# Designing a minibinder against a thioesterase domain-containing protein

The target is a thioesterase domain-containing protein from Actinomycetes.

Target sequence: MSSASTHFEKLTRCCMRCRISRYLNKTIEIEKAGVARVAIPFQPDLTQNADFLHAAMLFEVGDTAGFMAANSLEETYSVLTVDYHINLIRPVRKEGVYALGEVVTAGKTIYVARSDVYSESGKLVAAGQGTYTVSKILLADLDGYND

Starting binder sequence: SEFRREFRSLQESFARLQQRFEEFVKHQAGNPEAQRELGRGIFMLSMAMTKFGQALVAAGGPEAEELKAELRVLKRQLIRLQAAFPEFVRELDR

Backbone model:
Amino acid sequence: MSSASTHFEKLTRCCMRCRISRYLNKTIEIEKAGVARVAIPFQPDLTQNADFLHAAMLFEVGDTAGFMAANSLEETYSVLTVDYHINLIRPVRKEGVYALGEVVTAGKTIYVARSDVYSESGKLVAAGQGTYTVSKILLADLDGYND
Amino acid sequence: SEFRREFRSLQESFARLQQRFEEFVKHQAGNPEAQRELGRGIFMLSMAMTKFGQALVAAGGPEAEELKAELRVLKRQLIRLQAAFPEFVRELDR
Repeated sequence: MSSASTHFEKLTRCCMRCRISRYLNKTIEIEKAGVARVAIPFQPDLTQNADFLHAAMLFEVGDTAGFMAANSLEETYSVLTVDYHINLIRPVRKEGVYALGEVVTAGKTIYVARSDVYSESGKLVAAGQGTYTVSKILLADLDGYND
Repeated sequence: SEFRREFRSLQESFARLQQRFEEFVKHQAGNPEAQRELGRGIFMLSMAMTKFGQALVAAGGPEAEELKAELRVLKRQLIRLQAAFPEFVRELDR
């Protein structure tokens, strides 16, 4: 009988408990060390004109995937986004989106992760990269990590 | 169990999705509606598998651990399909 969650399971639980994650109906999965997927379904409340998804949502899923990928490699402290730069490639209309985050460089305190966003129909809608730094916030102190 | 029934349901959904992908490749290339429906199917199944995995983590125990391992295998198959879909779509857009 397993009595303990893995780091990936604990980290995902923390992020899923955030009010914004519940509000967005977000799913988060760490596929392996340094690689994460984040998705949100289509929701009319996240749109702007003519049911186009607000671009802020592309940043949200892309940044989440990047920092989850980075924090999957850091088992003691939470990471913080230093920056996440995206190029908006295609508008998204009446579709959900998912981001694929992957660490491309892992230093002692700095992680760089690529994080690209796709529509549910499979088109690249944003290309991005983020820089994430190890913070002084213990994962063990976060709500949900050691539950 | 309920978990075993849900896992079997996910397996069946993946099998149907895989068949739909094969049919799309053979017969419906260039059909925007078919493309959107297939993409939606892949996307929704991915989210459903992730949510099921989270439910297994919350439940714990030997059955949940066994099903987590089986789900991991199934999810890898879906991820390969999901990765292939954008590549195929890019070929259509040329």

However plausible they look, the structures and binding effects described here are predictions, and none has been measured.

1. The predicted interaction between the target and the F43K/M47I variant suffers badly. In the starting binder, Phe43 on helix 2 lies against target Ala39, Ile40, Pro41, Gly96, Val97, Tyr98 and Glu120, while Met47, a turn along, covers target Thr27 and Ala39 through Pro41. The variant cannot be placed reliably. A charged lysine in that largely nonpolar patch is a likely cause, though Ile47 may contribute.

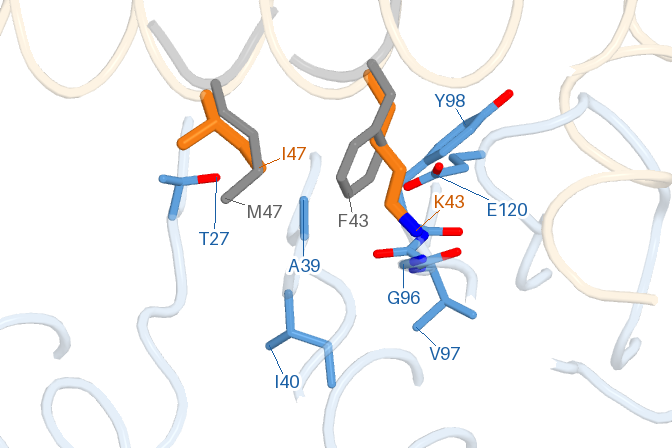
F43K and M47I laid onto the parent pose, with old side chains gray, new ones orange and target residues blue, including Thr27, Ile40, Val97 and Tyr98. Throughout, dashed lines are the polar contacts of just the one model drawn; only those that persist from model to model count as bonds in the text.

2. M47L, applied to the parent sequence, is expected to yield a looser binder. Leu47 keeps target Thr27 but gives up Ala39, Ile40 and Pro41. Elsewhere, binder Lys51 leaves target Thr27 and binder Val89 picks up target Gly122. The shorter, branched leucine probably cannot span the surface as methionine does.

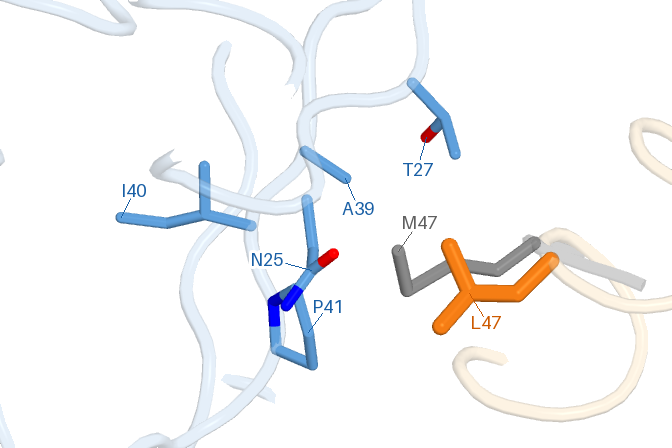
M47L beside target Asn25, Thr27, Ala39, Ile40 and Pro41.

3. The computed effect of R40M with E65I, judged against the parent sequence, is a large reduction in binding. Binder Arg40, on helix 2, rests against target Glu120 and forms a salt bridge with it, while Glu65, on helix 3, touches target Ser2. No dependable complex emerges with both made hydrophobic. Losing the charge pair is a reasonable suspect, but the replacements are not tested separately.

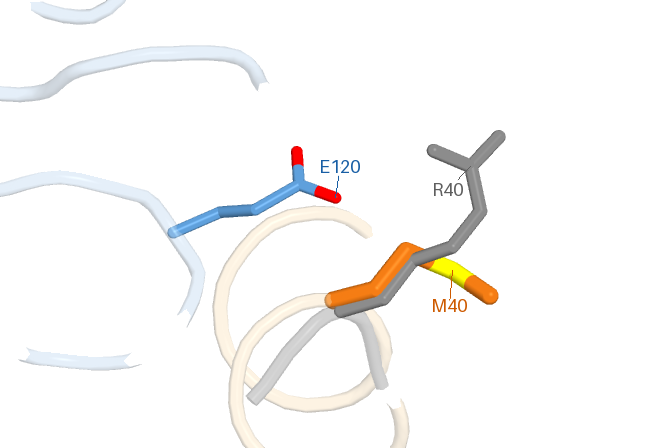
R40M laid onto the parent pose, with target Glu120.

4. In the R36H variant, predicted binding is sharply diminished. Arg36, on binder helix 2, only grazes target Ser121, yet histidine leaves the binding mode uncertain. So marginal a contact does not explain the loss.

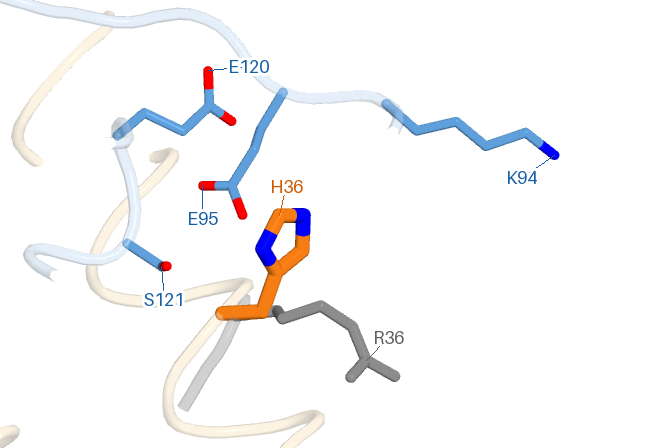
R36H near target Lys94, Glu95, Glu120 and Ser121.

5. The modelled interaction between the target and the M47Y/V57H variant suffers greatly. On binder helix 2, Met47 sits over target Thr27 and Ala39 through Pro41, and Val57 meets target Glu9. With both replaced, no convincing arrangement is found. Either rigid, partly polar ring may fit poorly where an aliphatic side chain sat.

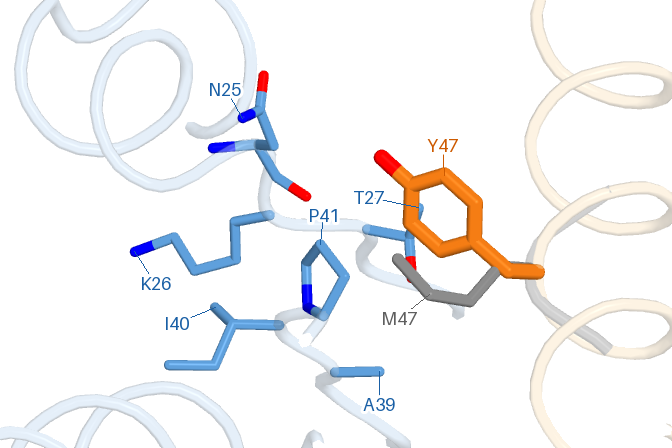
M47Y superimposed on the parent pose, with target Asn25 to Thr27 and Ala39 to Pro41.

6. G39N with V57Q yields a much looser binder in the prediction, with no trustworthy docking geometry. In the parent, helix 2 brushes target Glu120 and Ser121 at Gly39 and touches target Glu9 through Val57. Glycine may allow a close approach to the target loop that asparagine hinders, although Gln57 could also be responsible.

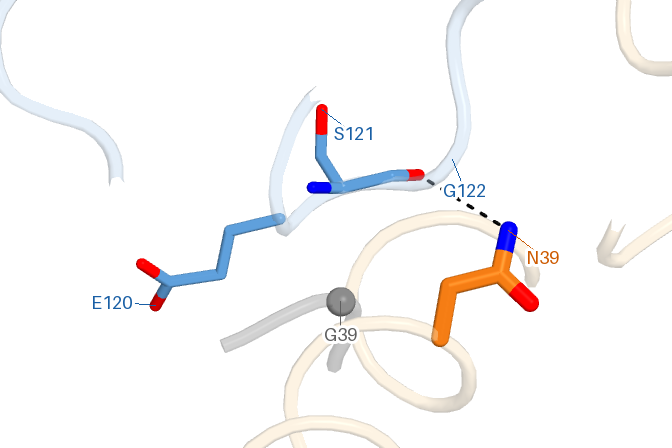
G39N facing target Glu120, Ser121 and Gly122.

7. The effect of T50Y on predicted binding is a steep reduction. Thr50, on binder helix 2, sits against target Thr27 and hydrogen bonds to Glu29. The variant has no well-defined placement, suggesting that tyrosine is too large to hold its hydroxyl in the same spot against this strand.

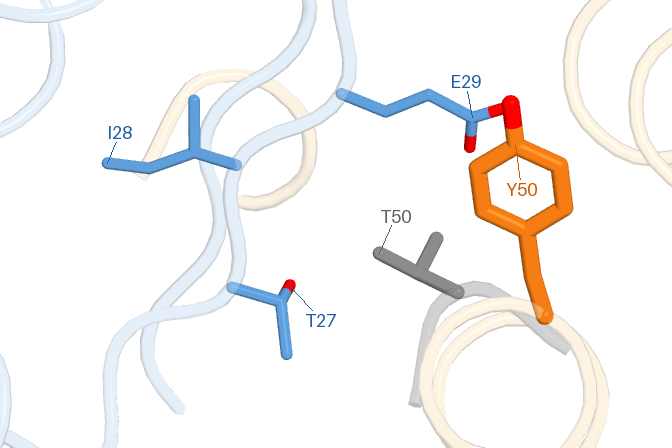
T50Y laid onto the parent pose, with target Thr27, Ile28 and Glu29.

8. With A83D, computed binding is greatly enhanced. Ala83, on binder helix 3, makes no persistent contact, whereas Asp83 forms a salt bridge with target Arg37. That arginine already hydrogen bonds to binder Gln82, so the gain plausibly comes from giving it a complementary charge as well. A83D is carried forward into the parent sequence.

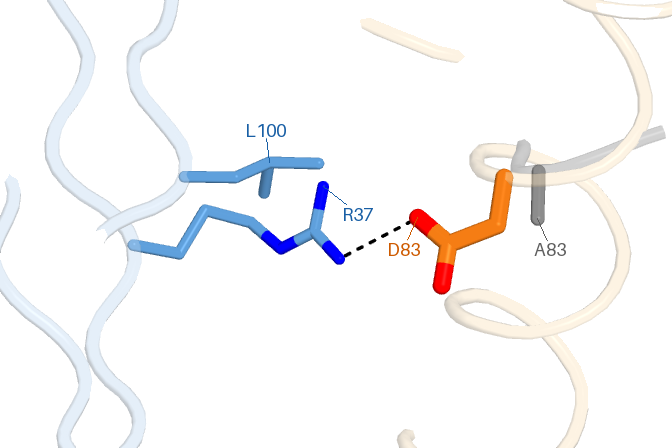
A83D with target Arg37 and Leu100.

9. The predicted interaction of the G39S/F85W variant with the target suffers heavily against this new parent. Both positions face one target loop: Gly39 skims Glu120 and Ser121 from helix 2, and Phe85 lies on Ser121 and Gly122 from helix 3. The variant finds no reliable seat. Added bulk at either position may crowd the loop.

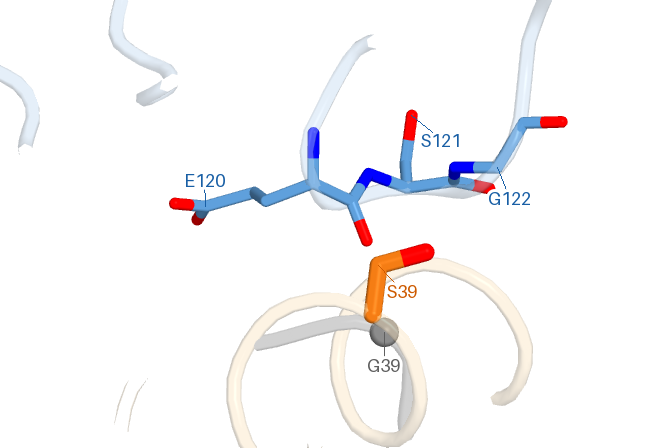
G39S superimposed on the parent pose, with target Glu120, Ser121 and Gly122.

10. K51R, applied to the parent sequence, is predicted to yield a far looser binder. Lys51, on binder helix 2, leans on target Thr27, and with arginine the complex becomes too uncertain to read. The charge is conserved, and the contacts offer no clear explanation.

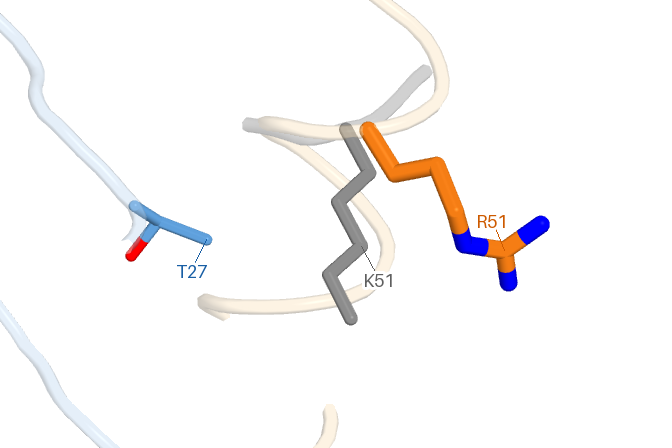
K51R laid onto the parent pose, beside target Thr27.

11. The effect of F43E on modelled binding is a severe reduction. Binder Phe43 here covers target Ala39, Pro41, Gly96 through Tyr98, and Glu120, and the glutamate variant has no credible bound position. A carboxylate is probably costly to bury there, especially near Glu120. This single replacement supports the reading of F43K: the patch appears to favor a hydrophobic ring over either charge.

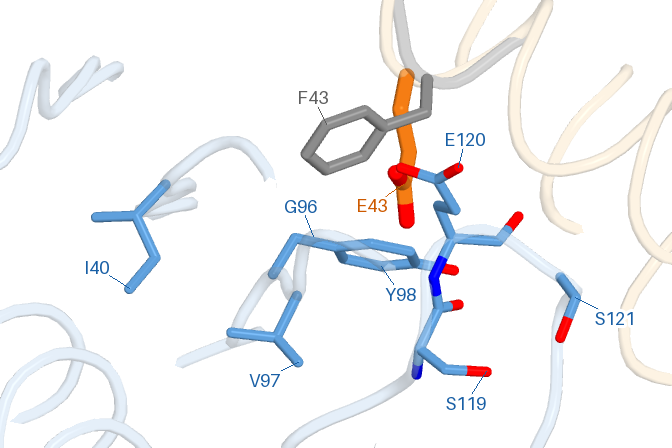
F43E laid onto the parent pose, with target residues including Ile40, Val97, Tyr98 and Glu120.

12. In the I79F/P86A variant, predicted binding is strongly enhanced. On binder helix 3, Ile79 reaches only target Glu31, whereas Phe79 spreads across Glu29, Glu31 and Arg37. Ala86 keeps the proline's contacts with target Tyr118 and Gly122. Binder Thr50 gains packing against target Glu29, while Arg40 keeps only its salt bridge to target Glu120 and Met47 leaves target Ala39 and Ile40. The ring may cover the aliphatic stems of the charged side chains, and alanine may regularize the helix, but the credit cannot be divided. Both replacements join A83D in the parent sequence.

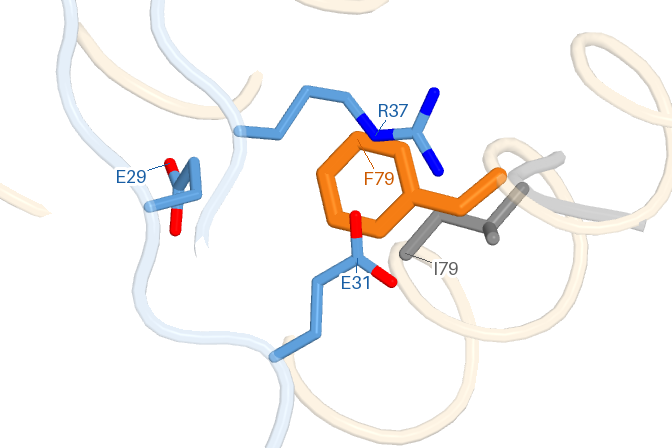
I79F with target Glu29, Glu31 and Arg37.

13. The computed interaction between the target and the E65Y/K75S variant is essentially unaffected. On binder helix 3, Tyr65 trades a hydrogen bond to target Ser3 for a glancing touch on Ser2, and Ser75 loses the lysine's packing and salt bridge with target Glu29. Binder Thr50 also loses its packing there, while Met47, Lys51 and Val57 regain target Ala39, Thr27 and Glu9, respectively. These shifts may offset one another, and the parent sequence stands.

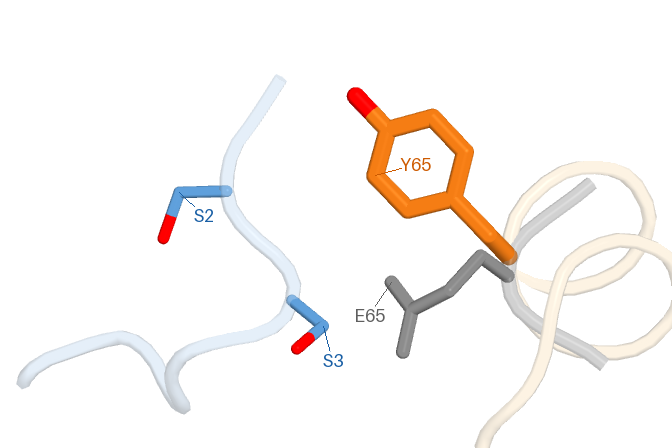
E65Y near target Ser2 and Ser3.

14. D93E yields a binder predicted to be about equivalent to the parent sequence, and is not kept. Asp93, at the end of binder helix 3, pairs with target Lys123 in the starting design but with Arg90 in this parent. Glu93 keeps the Arg90 salt bridge, suggesting that either acid's length will do.

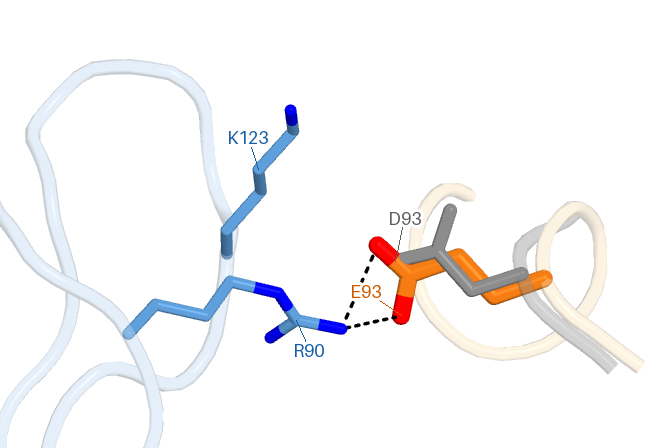
D93E with target Arg90 and Lys123.

15. The effect of G39Y with F85L on predicted binding is a large reduction. Binder Tyr39 now lies along target Glu120, Ser121 and Gly122, a loop the glycine hardly reached, but Leu85 loses the phenylalanine's hold on it. Binder Gln35 loses its hydrogen bond to the target Ser121 backbone, and Thr50 its hydrogen bond and packing with target Glu29, although Met47 regains target Ile40. Tyrosine may displace helix 2, or leucine may be too small to cover the loop.

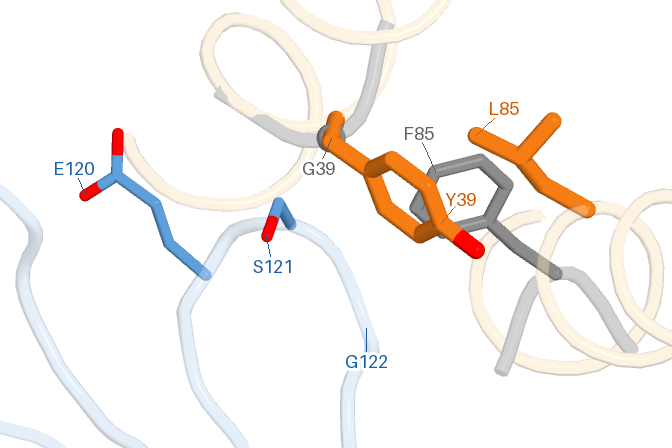
G39Y and F85L around target Glu120, Ser121 and Gly122.

16. With K51R on the present parent sequence, modelled binding is roughly preserved. Binder Lys51 has no lasting contact here, while Arg51 hydrogen bonds to the backbone of target Asn25 and rests on Thr27. Binder Met47 also recovers target Ala39. These contacts bring no clear advantage, and the replacement is not kept. Its heavy cost before I79F/P86A shows how much the background can matter.

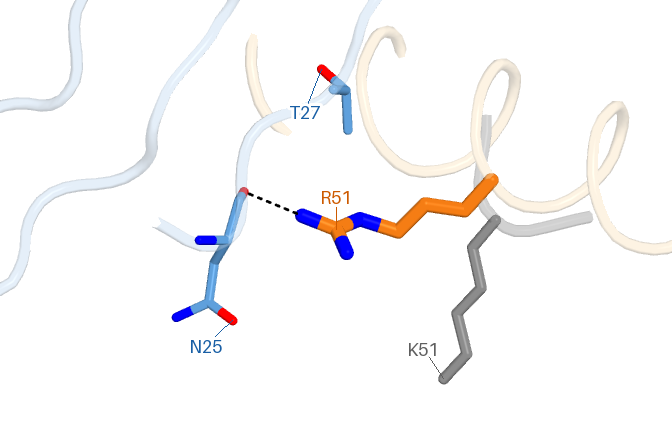
K51R beside target Asn25 and Thr27.

17. The predicted interaction between the target and the M47F/F85Y variant suffers. Binder Phe47 adds target Ala39 and Ile40 to the methionine's Thr27 and Pro41, and Tyr85 keeps its loop packing while hydrogen bonding to the target Ser121 backbone. However, binder Phe43, Thr50 and Ala86 lose packing against target Ile40, Glu29 and Tyr118, respectively. The larger side chains may gain their contacts at their neighbors' expense.

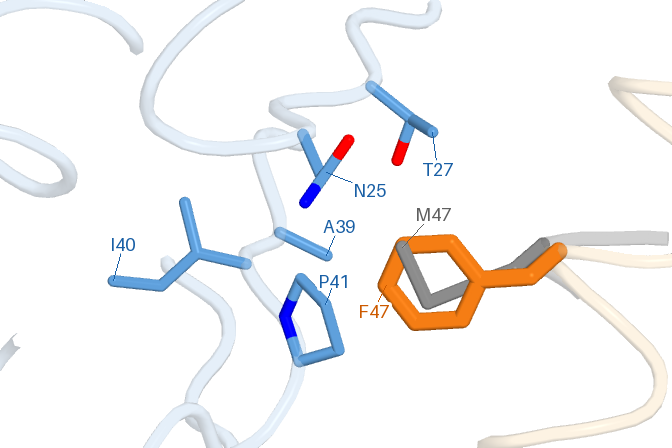
M47F with target Asn25, Thr27, Ala39, Ile40 and Pro41.

18. F3L with S9A is expected to yield a binder comparable to the parent sequence. Both positions lie on binder helix 1 and have no sustained target contact before or after, which probably explains the indifference. Neither replacement is retained.

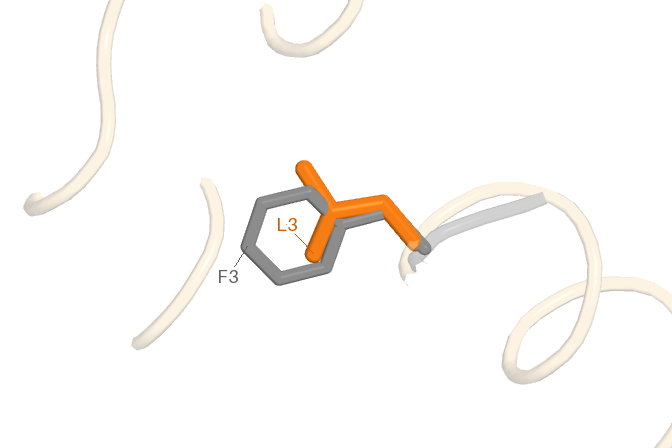
F3L, with no target residue close enough to draw.

The best design overall is variant 12, carrying I79F, A83D and P86A. It is predicted to bind far better than the starting design, and its interface is modelled with confidence.

Final binder sequence: SEFRREFRSLQESFARLQQRFEEFVKHQAGNPEAQRELGRGIFMLSMAMTKFGQALVAAGGPEAEELKAELRVLKRQLFRLQDAFAEFVRELDR

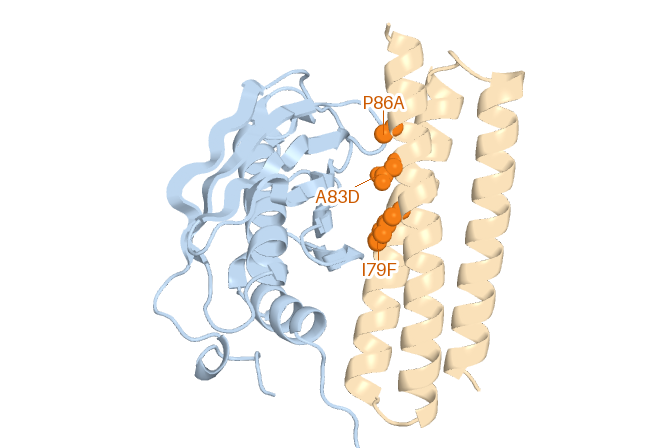
The final complex, with the target pale blue, the binder pale orange and the side chains changed by I79F, A83D and P86A as orange spheres.

On binder helix 2, the predictions favor a hydrophobic ring at Phe43 for the target patch around Pro41 and Tyr98, a flexible Met47 over target Thr27 and Pro41, and a small hydroxyl side chain at Thr50 for target Glu29. Paired replacements also argue, less directly, for keeping Gly39 and a positive Arg40 beside target Glu120.

On helix 3, they favor an acid at position 83 to pair with target Arg37, the only gain traced to a single replacement. Phe79 over target Glu29, Glu31 and Arg37 is favored together with Ala86, and Phe85 appears best left against target Ser121 and Gly122. Either acid serves at position 93, and positions 65 and 75 tolerate the pair of replacements tried. The changes to avoid are charge at 43, leucine at 47, a bulky ring at 50, histidine at 36 and, more tentatively, any side chain at 39 or a ring at 47.